# Mutating a minibinder against an Orf172 domain protein

The target is the bacteriophage T5 Orf172 DNA-binding domain-containing protein from Weeksellaceae.

Target sequence: MEKKLLEFIEYHKIDKYDIIDANGQSISDIKDDMKKNDILFAYNTTPCGNAGHTIRDRHSHCIVCNTAHIAFMKRTKETGYVYIAGSIIKNYIKVGMTTEDPEKRIGKLNSRKVGNTNDWVVIKAVKCDYANQVEIGIQQQLLKYKVDGDIYDGDTESSEIYRCKYDKANDIFESYLEEKEVIRKDNKSYLVNPEKYNNFRNLANPKYF

Starting binder sequence: MTEEEREELREEIFMLIRFMRREVKGIKDKPEDFEEALEFLEEEASNDDSDIEALFEKAYEVFDAMEEAKQ

Predicted starting complex, target first:
Amino acid sequence: MEKKLLEFIEYHKIDKYDIIDANGQSISDIKDDMKKNDILFAYNTTPCGNAGHTIRDRHSHCIVCNTAHIAFMKRTKETGYVYIAGSIIKNYIKVGMTTEDPEKRIGKLNSRKVGNTNDWVVIKAVKCDYANQVEIGIQQQLLKYKVDGDIYDGDTESSEIYRCKYDKANDIFESYLEEKEVIRKDNKSYLVNPEKYNNFRNLANPKYF
Amino acid sequence: MTEEEREELREEIFMLIRFMRREVKGIKDKPEDFEEALEFLEEEASNDDSDIEALFEKAYEVFDAMEEAKQ
């Protein structure tokens, strides 16, 4: 492996198991093998059209021309907690993801008054690989209950808040994990009575049906 | 393409859009039609008849434009 290539890999913190030698091939020639083996990047590829670089992601984009693609691709494999949280004051359910302790994350949400409330409690959390993808998949099935618009201080883009019962969100959460055969690396149980979060209504948002 | 492959690409498009929305907060003079572009991608990625592979590449074009605006 060339010295410059090794320096690039080390600087961008690319895991040695996330990159392979393309052996002069294009990404289209090796993409199925990369996907099967869960490999994000390849070196020694055909040269890119912009500058002749030979390091690409699995989607054939040159990661030397735009190194921000590296950070994005690494997030697609990120391990973390996917969690369900509730607010009794607002009758809200939140589904989110964090790489830190879920209770620490919820403390930050309360400090910032996400959703115009400070009584968020984590009810359930499961640690898994591909946590960002798992989070998105669950949230897509909750879309019709999503709370719209700016709720507090420009937090709309991270506002994964739903007007539904805990059991609705939990049923979707568990069904997604079973359907996708998600491996649970850690399950956190909390000293909270989840039935307190079932007194909510499932309030469909007309925008999403 | 299979329905599973299509669903996977759609999820990747949504992951990229979410990544971009977090990143754009650090940009002083974001492109005028940036949010419109993201809304278009969201709408079209949800459309069962869309060309999901073309949308994925369009999402990367928006990403590259955003990264250029940082510089």

All structures and binding effects described here are computed, not measured.

## Trial 1: L16E + F19M

The starting binder is the first template, the best design so far. In its first helix, L16 touches target F72, and F19 touches target A71, F72 and R75. The predicted outcome for binding is a decline. E16 keeps F72 and forms a salt bridge with R75, M19 meets target R75 and N132, and the binder shifts. The new salt bridge apparently cannot replace the original hydrophobic fit.

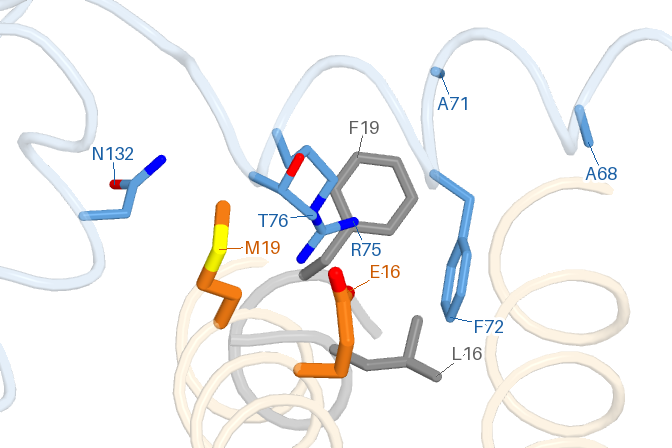
L16E + F19M near target F72 and R75, with old side chains gray, new ones orange and target residues blue. Throughout, dashed lines are the polar contacts of just the one model drawn; the text counts only contacts that most of the models share.

## Trial 2: F14Y + D64N

Binder F14, in helix 1, rests on target I136 and Q140; D64, in helix 3, hydrogen-bonds to target N66 and H69. With both mutations, the modelled complex is weaker. Y14 keeps the same partners, while N64 only grazes its own. The lost hydrogen bonds are a plausible cause.

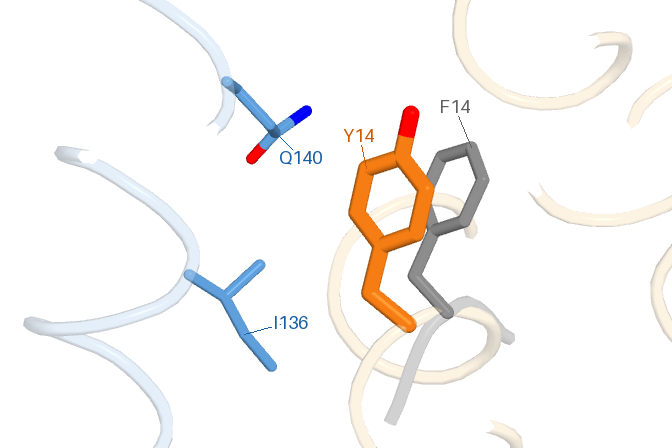
F14Y beside target I136 and Q140.

## Trial 3: F14I

Binder F14, against target I136 and Q140, now changes alone. The mutation is predicted to enhance affinity and enters the template. I14 keeps both partners; elsewhere, binder S46 gains a hydrogen bond to target Q140, and binder E57 loses one to target H61. A smaller, branched side chain may let the helix settle better.

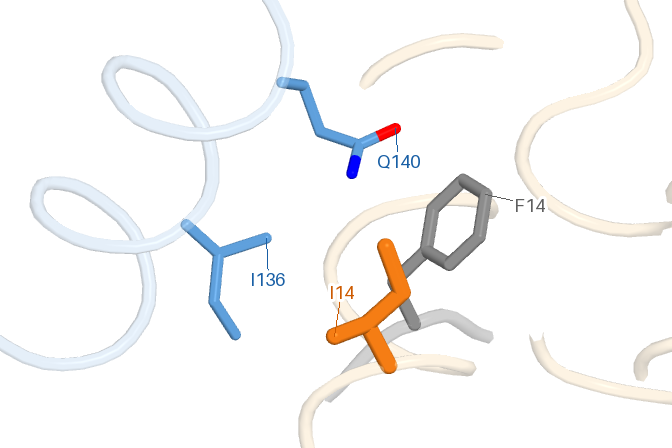
F14I beside target I136 and Q140.

## Trial 4: F56M + Y60S

In binder helix 3, F56 lies against target H59, and Y60 against target H61 and H69. The variant is modelled as a far weaker binder. It cannot be placed reliably, so its contacts are unknown. Aromatic rings probably give these histidines a broad surface to rest on.

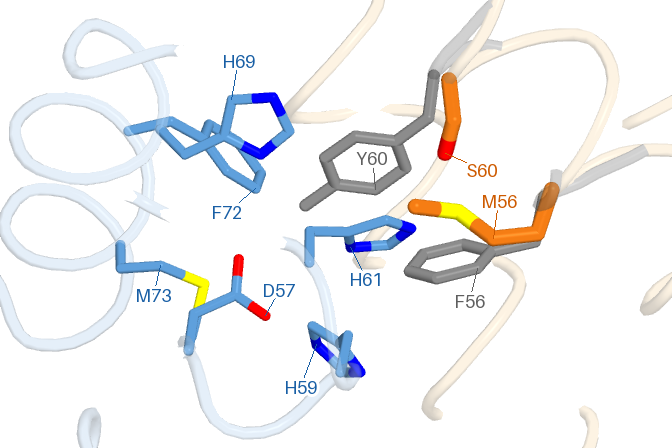
F56M + Y60S laid onto the template's pose, near target H59, H61 and H69.

## Trial 5: E11M + F63V

Binder E11, in helix 1, hydrogen-bonds to target Q133 and Y176 and touches I136 and G137. Binder F63, in helix 3, covers target A68 and H69. The pair is expected to weaken the complex. M11 touches Q133 and I136 without hydrogen bonds, and V63 reaches only H69. Valine may be too short, though either mutation could be responsible.

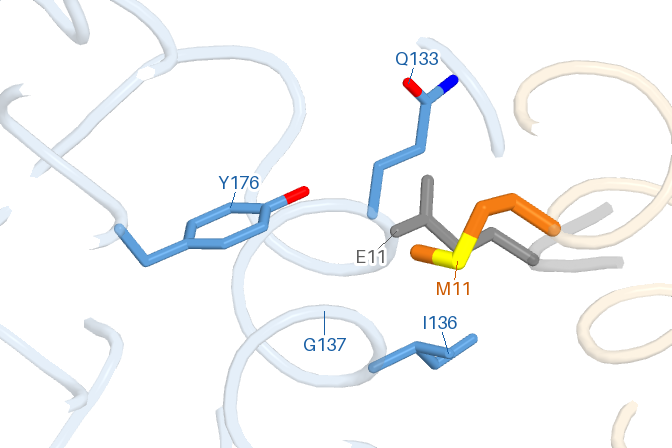
E11M among target Q133, I136, G137 and Y176.

## Trial 6: F56L + A69E

Binder F56 contacts target H59, while binder A69, late in helix 3, has no steady partner. The computed result is a decline in binding. L56 merely brushes target H61, E69 finds no lasting contact, and the binder shifts. This suggests that the F56 ring helps position it.

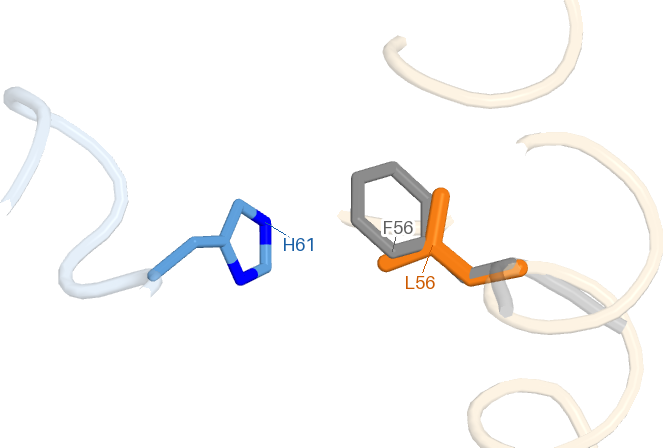
F56L near target H61, with the old binder laid onto the new pose.

## Trial 7: E12P + E67N

Binder E12 hydrogen-bonds to target H59, and binder E67, in helix 3, lies against target N66 and A68. When these mutations are introduced, the predicted complex is much weaker. P12 touches H59 without the hydrogen bond, and N67 keeps only N66. Proline lacks a backbone amide hydrogen and may also distort helix 1.

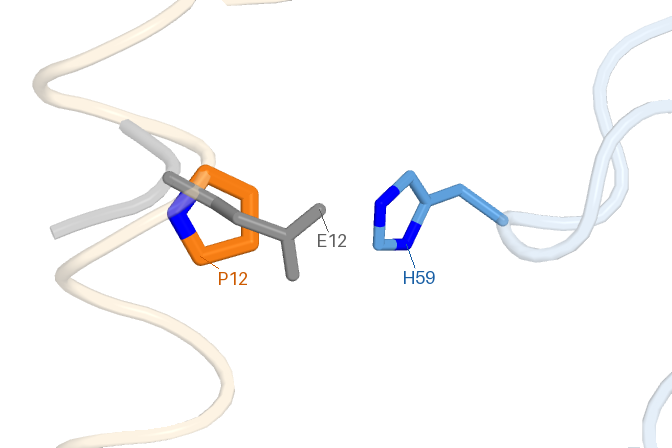
E12P beside target H59.

## Trial 8: E7D + L16I

In binder helix 1, E7 forms a salt bridge with target K180, close to target E179, and L16 touches target F72. The pair is computed to reduce affinity. I16 retains F72, but D7 has no steady contact. Aspartate is probably too short to reach the lysine.

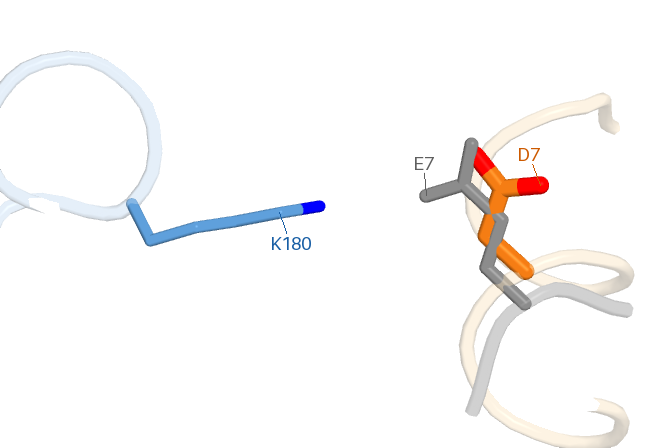
E7D near target K180.

## Trial 9: I14F + R22V

Binder I14 touches target I136 and Q140. Binder R22, in helix 1, pairs with target E157 but sits near the positive target R75. The modelled variant seems to bind about as well, and the template stays. F14 keeps the same partners, while V22 has none. Losing R22 might offset the return to phenylalanine, perhaps by relieving repulsion.

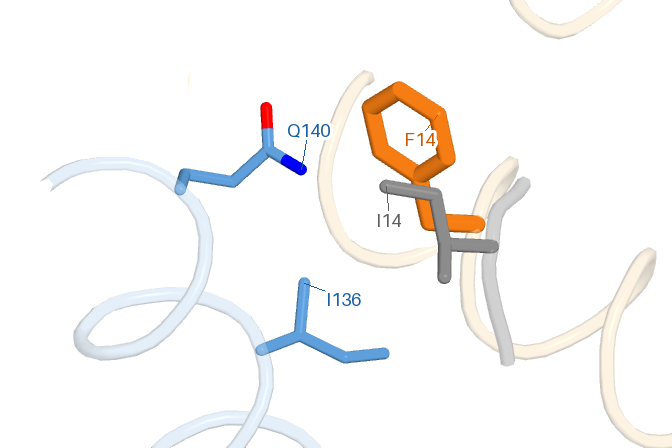
I14F beside target I136 and Q140.

## Trial 10: D64L

Binder D64 hydrogen-bonds to target N66 and H69. Leucine here is expected to weaken the complex greatly. L64 rests on N66, but its side chain cannot hydrogen-bond. Because this mutation comes alone, it is good evidence that the site prefers aspartate's polar chemistry to hydrophobic bulk.

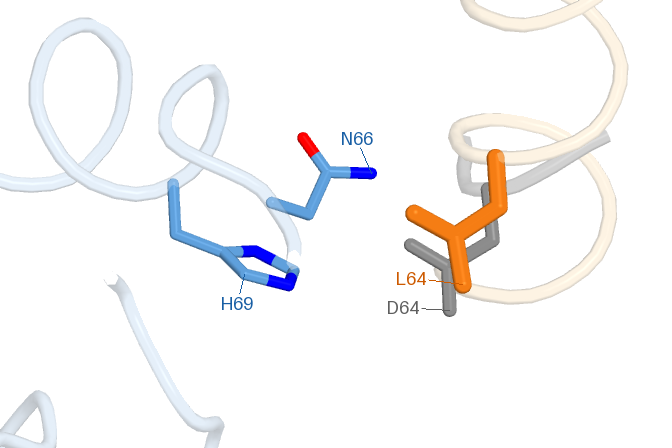
D64L beside target N66 and H69.

## Trial 11: R22K + D64Y

Binder R22 pairs with target E157 near target R75, and binder D64 bonds to target N66 and H69. The predicted effect on binding is a decline. K22 loses the salt bridge yet stays near R75, and Y64 simply leans on N66. Both positions give up polar attractions, so both may contribute.

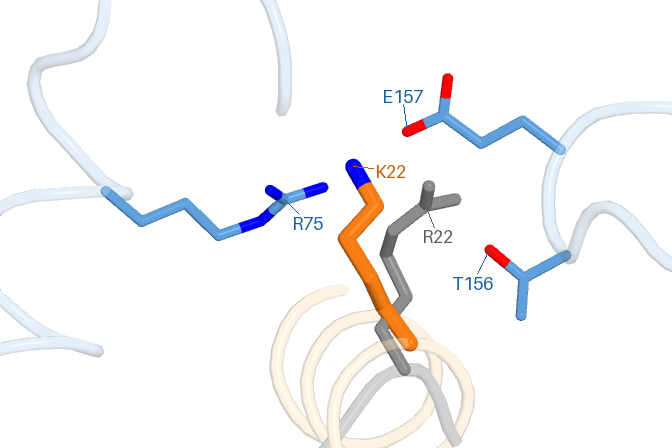
R22K near target R75, T156 and E157.

## Trial 12: L16I + F63K

Binder L16 touches target F72, and binder F63 covers target A68 and H69. With this pair, the computed complex is much weaker. Both new side chains contact F72, K63 leaves A68 and H69, and binder F19 loses target A71. A charge probably suits this largely hydrophobic patch poorly, although L16I may share the blame.

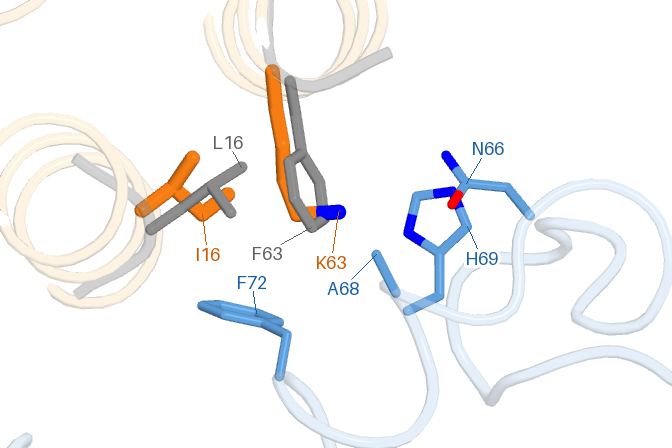
L16I + F63K near target A68, H69 and F72.

## Trial 13: L16F + F63Y

The same binder positions change again: L16 on target F72, and F63 on target A68 and H69. The prediction is sharply reduced affinity. No dependable binding arrangement emerges, so contacts cannot explain the result. Added bulk or a buried hydroxyl might disrupt a close fit.

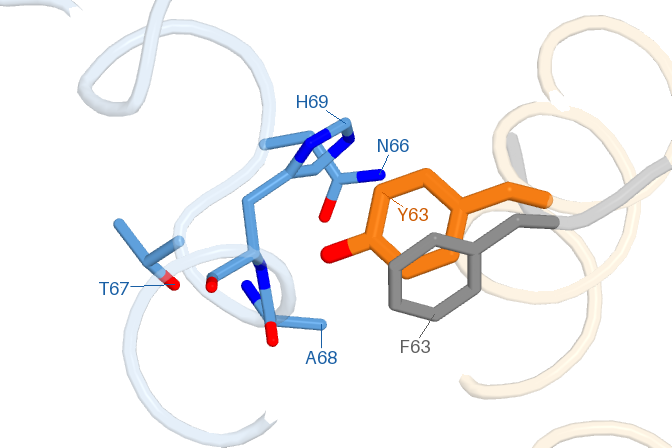
F63Y laid onto the template's pose, near target N66, A68 and H69.

## Trial 14: D64R

Binder D64, the partner of target N66 and H69, reverses its charge. In the model, the variant appears to be a weaker binder. R64 scarcely reaches N66, and the hydrogen bonds disappear. As with asparagine, leucine and tyrosine, the likely problem is the loss of a short, well-placed carboxylate.

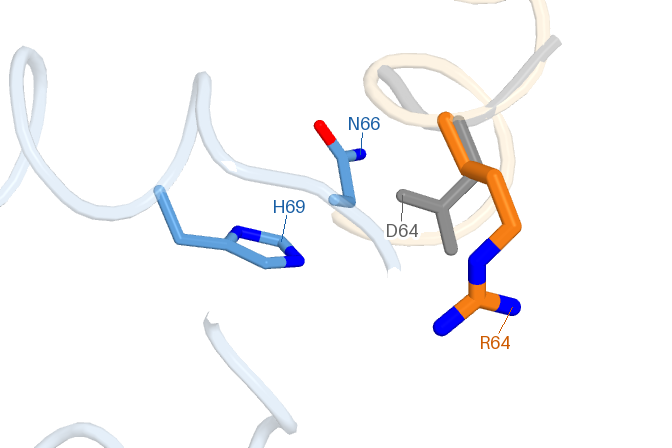
D64R beside target N66 and H69.

## Trial 15: M15V + Y60N

Binder M15, in helix 1, nestles among target F72, T76, N132, Q133 and I136; binder Y60 touches target H61 and H69. These mutations are expected to weaken the complex greatly. V15 loses T76 and Q133, while N60 keeps its partners with a smaller side chain. Both probably fill the interface less completely.

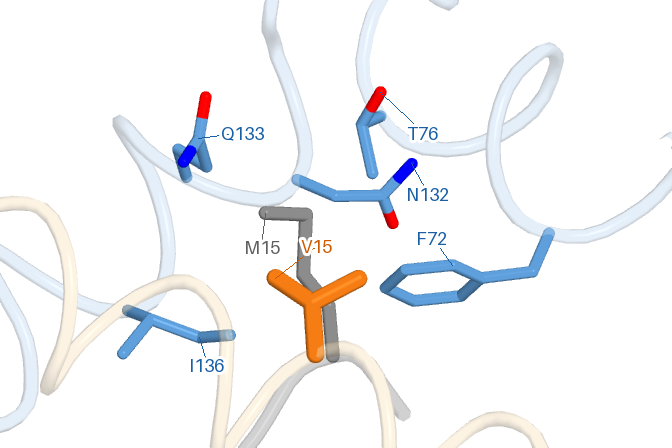
M15V among target F72, T76, N132, Q133 and I136.

## Trial 16: E11I + S46R

Binder E11 hydrogen-bonds to target Q133 and Y176, and binder S46, in helix 2, to target Q140. The predicted outcome for binding is an improvement, and both mutations join the template. I11 lies against target Q133 and I136, while R46 reaches target L143 despite the nearby positive K146. Nonpolar contact may outweigh the lost hydrogen bonds. Neither mutation can be credited alone, and M11 touches the same residues in the unfavorable trial 5.

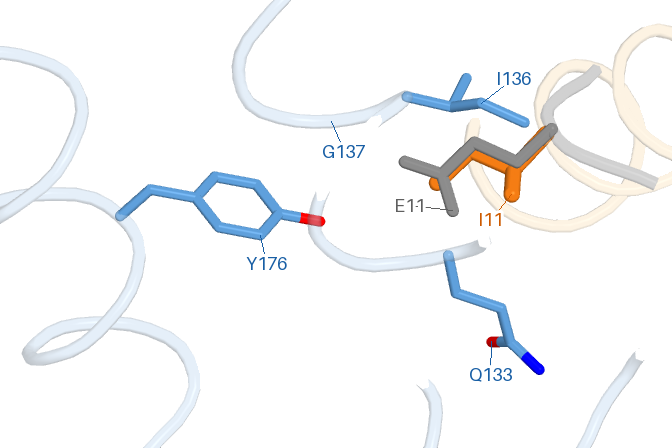
E11I among target Q133, I136, G137 and Y176.

## Trial 17: Y60F + E67T

In this template, binder Y60 touches target H59, H61 and H69, and binder E67 touches target N66 and A68. With both mutations, the modelled complex is tighter, and the variant becomes the template. F60 keeps the histidines and adds target F72; T67 keeps A68 and hydrogen-bonds to N66. Better ring seating, the new bond or both could explain the gain.

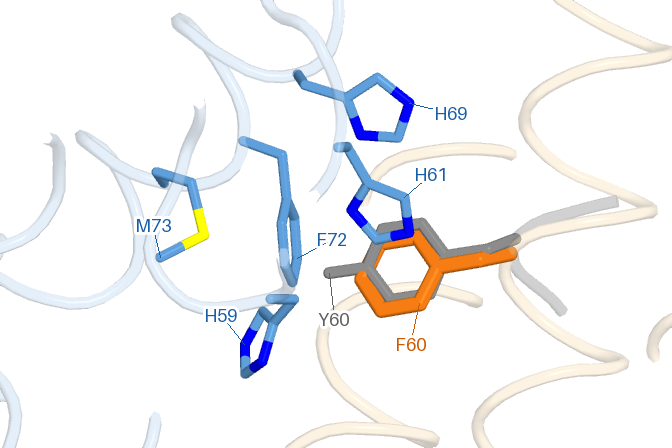
Y60F among target H59, H61, H69 and F72.

## Trial 18: R18Q + I52L

Binder R18, in helix 1, forms salt bridges with target E135 and E160, hydrogen-bonds to Q139 and touches I136. Binder I52, in helix 3, has no steady target partner. The pair is predicted to be roughly neutral for affinity and is not kept. Q18 hydrogen-bonds to target N132 and E160, and L52 remains unengaged. The new bonds may compensate for the lost salt bridges.

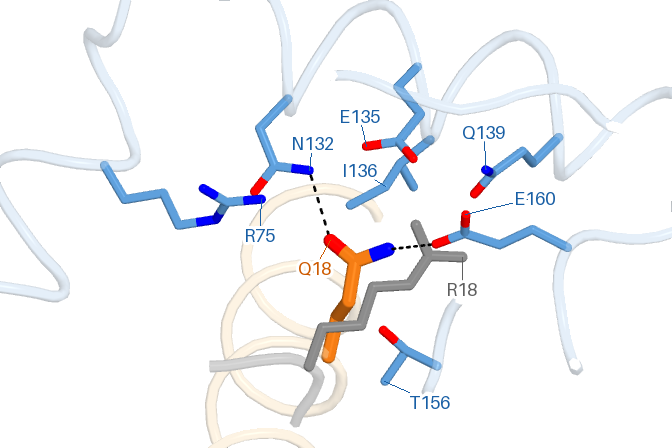
R18Q near target N132, E135, Q139 and E160.

## What this target wants from a binder

The best design carries E11I + F14I + S46R + Y60F + E67T. It is predicted to bind far better than the starting binder, with a confidently modelled interface.

Final sequence: MTEEEREELRIEIIMLIRFMRREVKGIKDKPEDFEEALEFLEEEARNDDSDIEALFEKAFEVFDAMTEAKQ

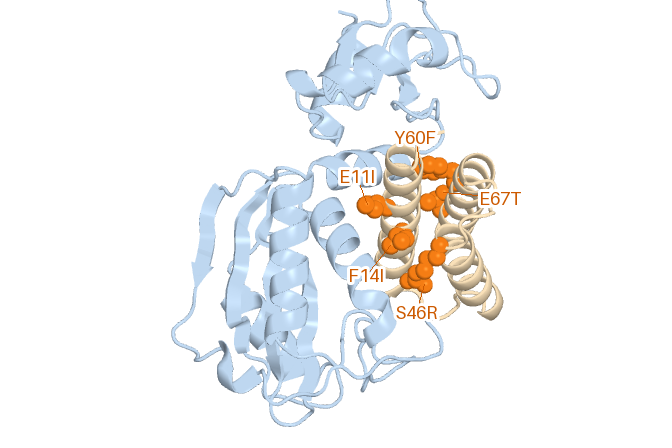
The final complex, with the target pale blue, the binder pale orange and side chains that differ from the start as orange spheres.

On binder helix 1, the predictions favor a hydrophobic face: branched I11 and I14 against target I136, long M15 spanning target F72 to I136, and L16 and F19 on F72. Around it, binder E7 reaches target K180 and binder E12 bonds to target H59. Binder positions 18 and 22 appear more tolerant, and helix 2 offers R46 to target L143.

On helix 3, they favor aromatic F56, F60 and F63 across target H59, H61 and H69, followed by short polar residues, D64 and T67, at target N66. Isoleucine at 14 and aspartate at 64 have the most direct support, since the other preferences come from paired mutations.

The predictions argue against replacing binder D64, shrinking M15 or trading the helix 3 rings for smaller groups, putting charge or extra bulk at positions 16 and 63, and introducing proline within helix 1.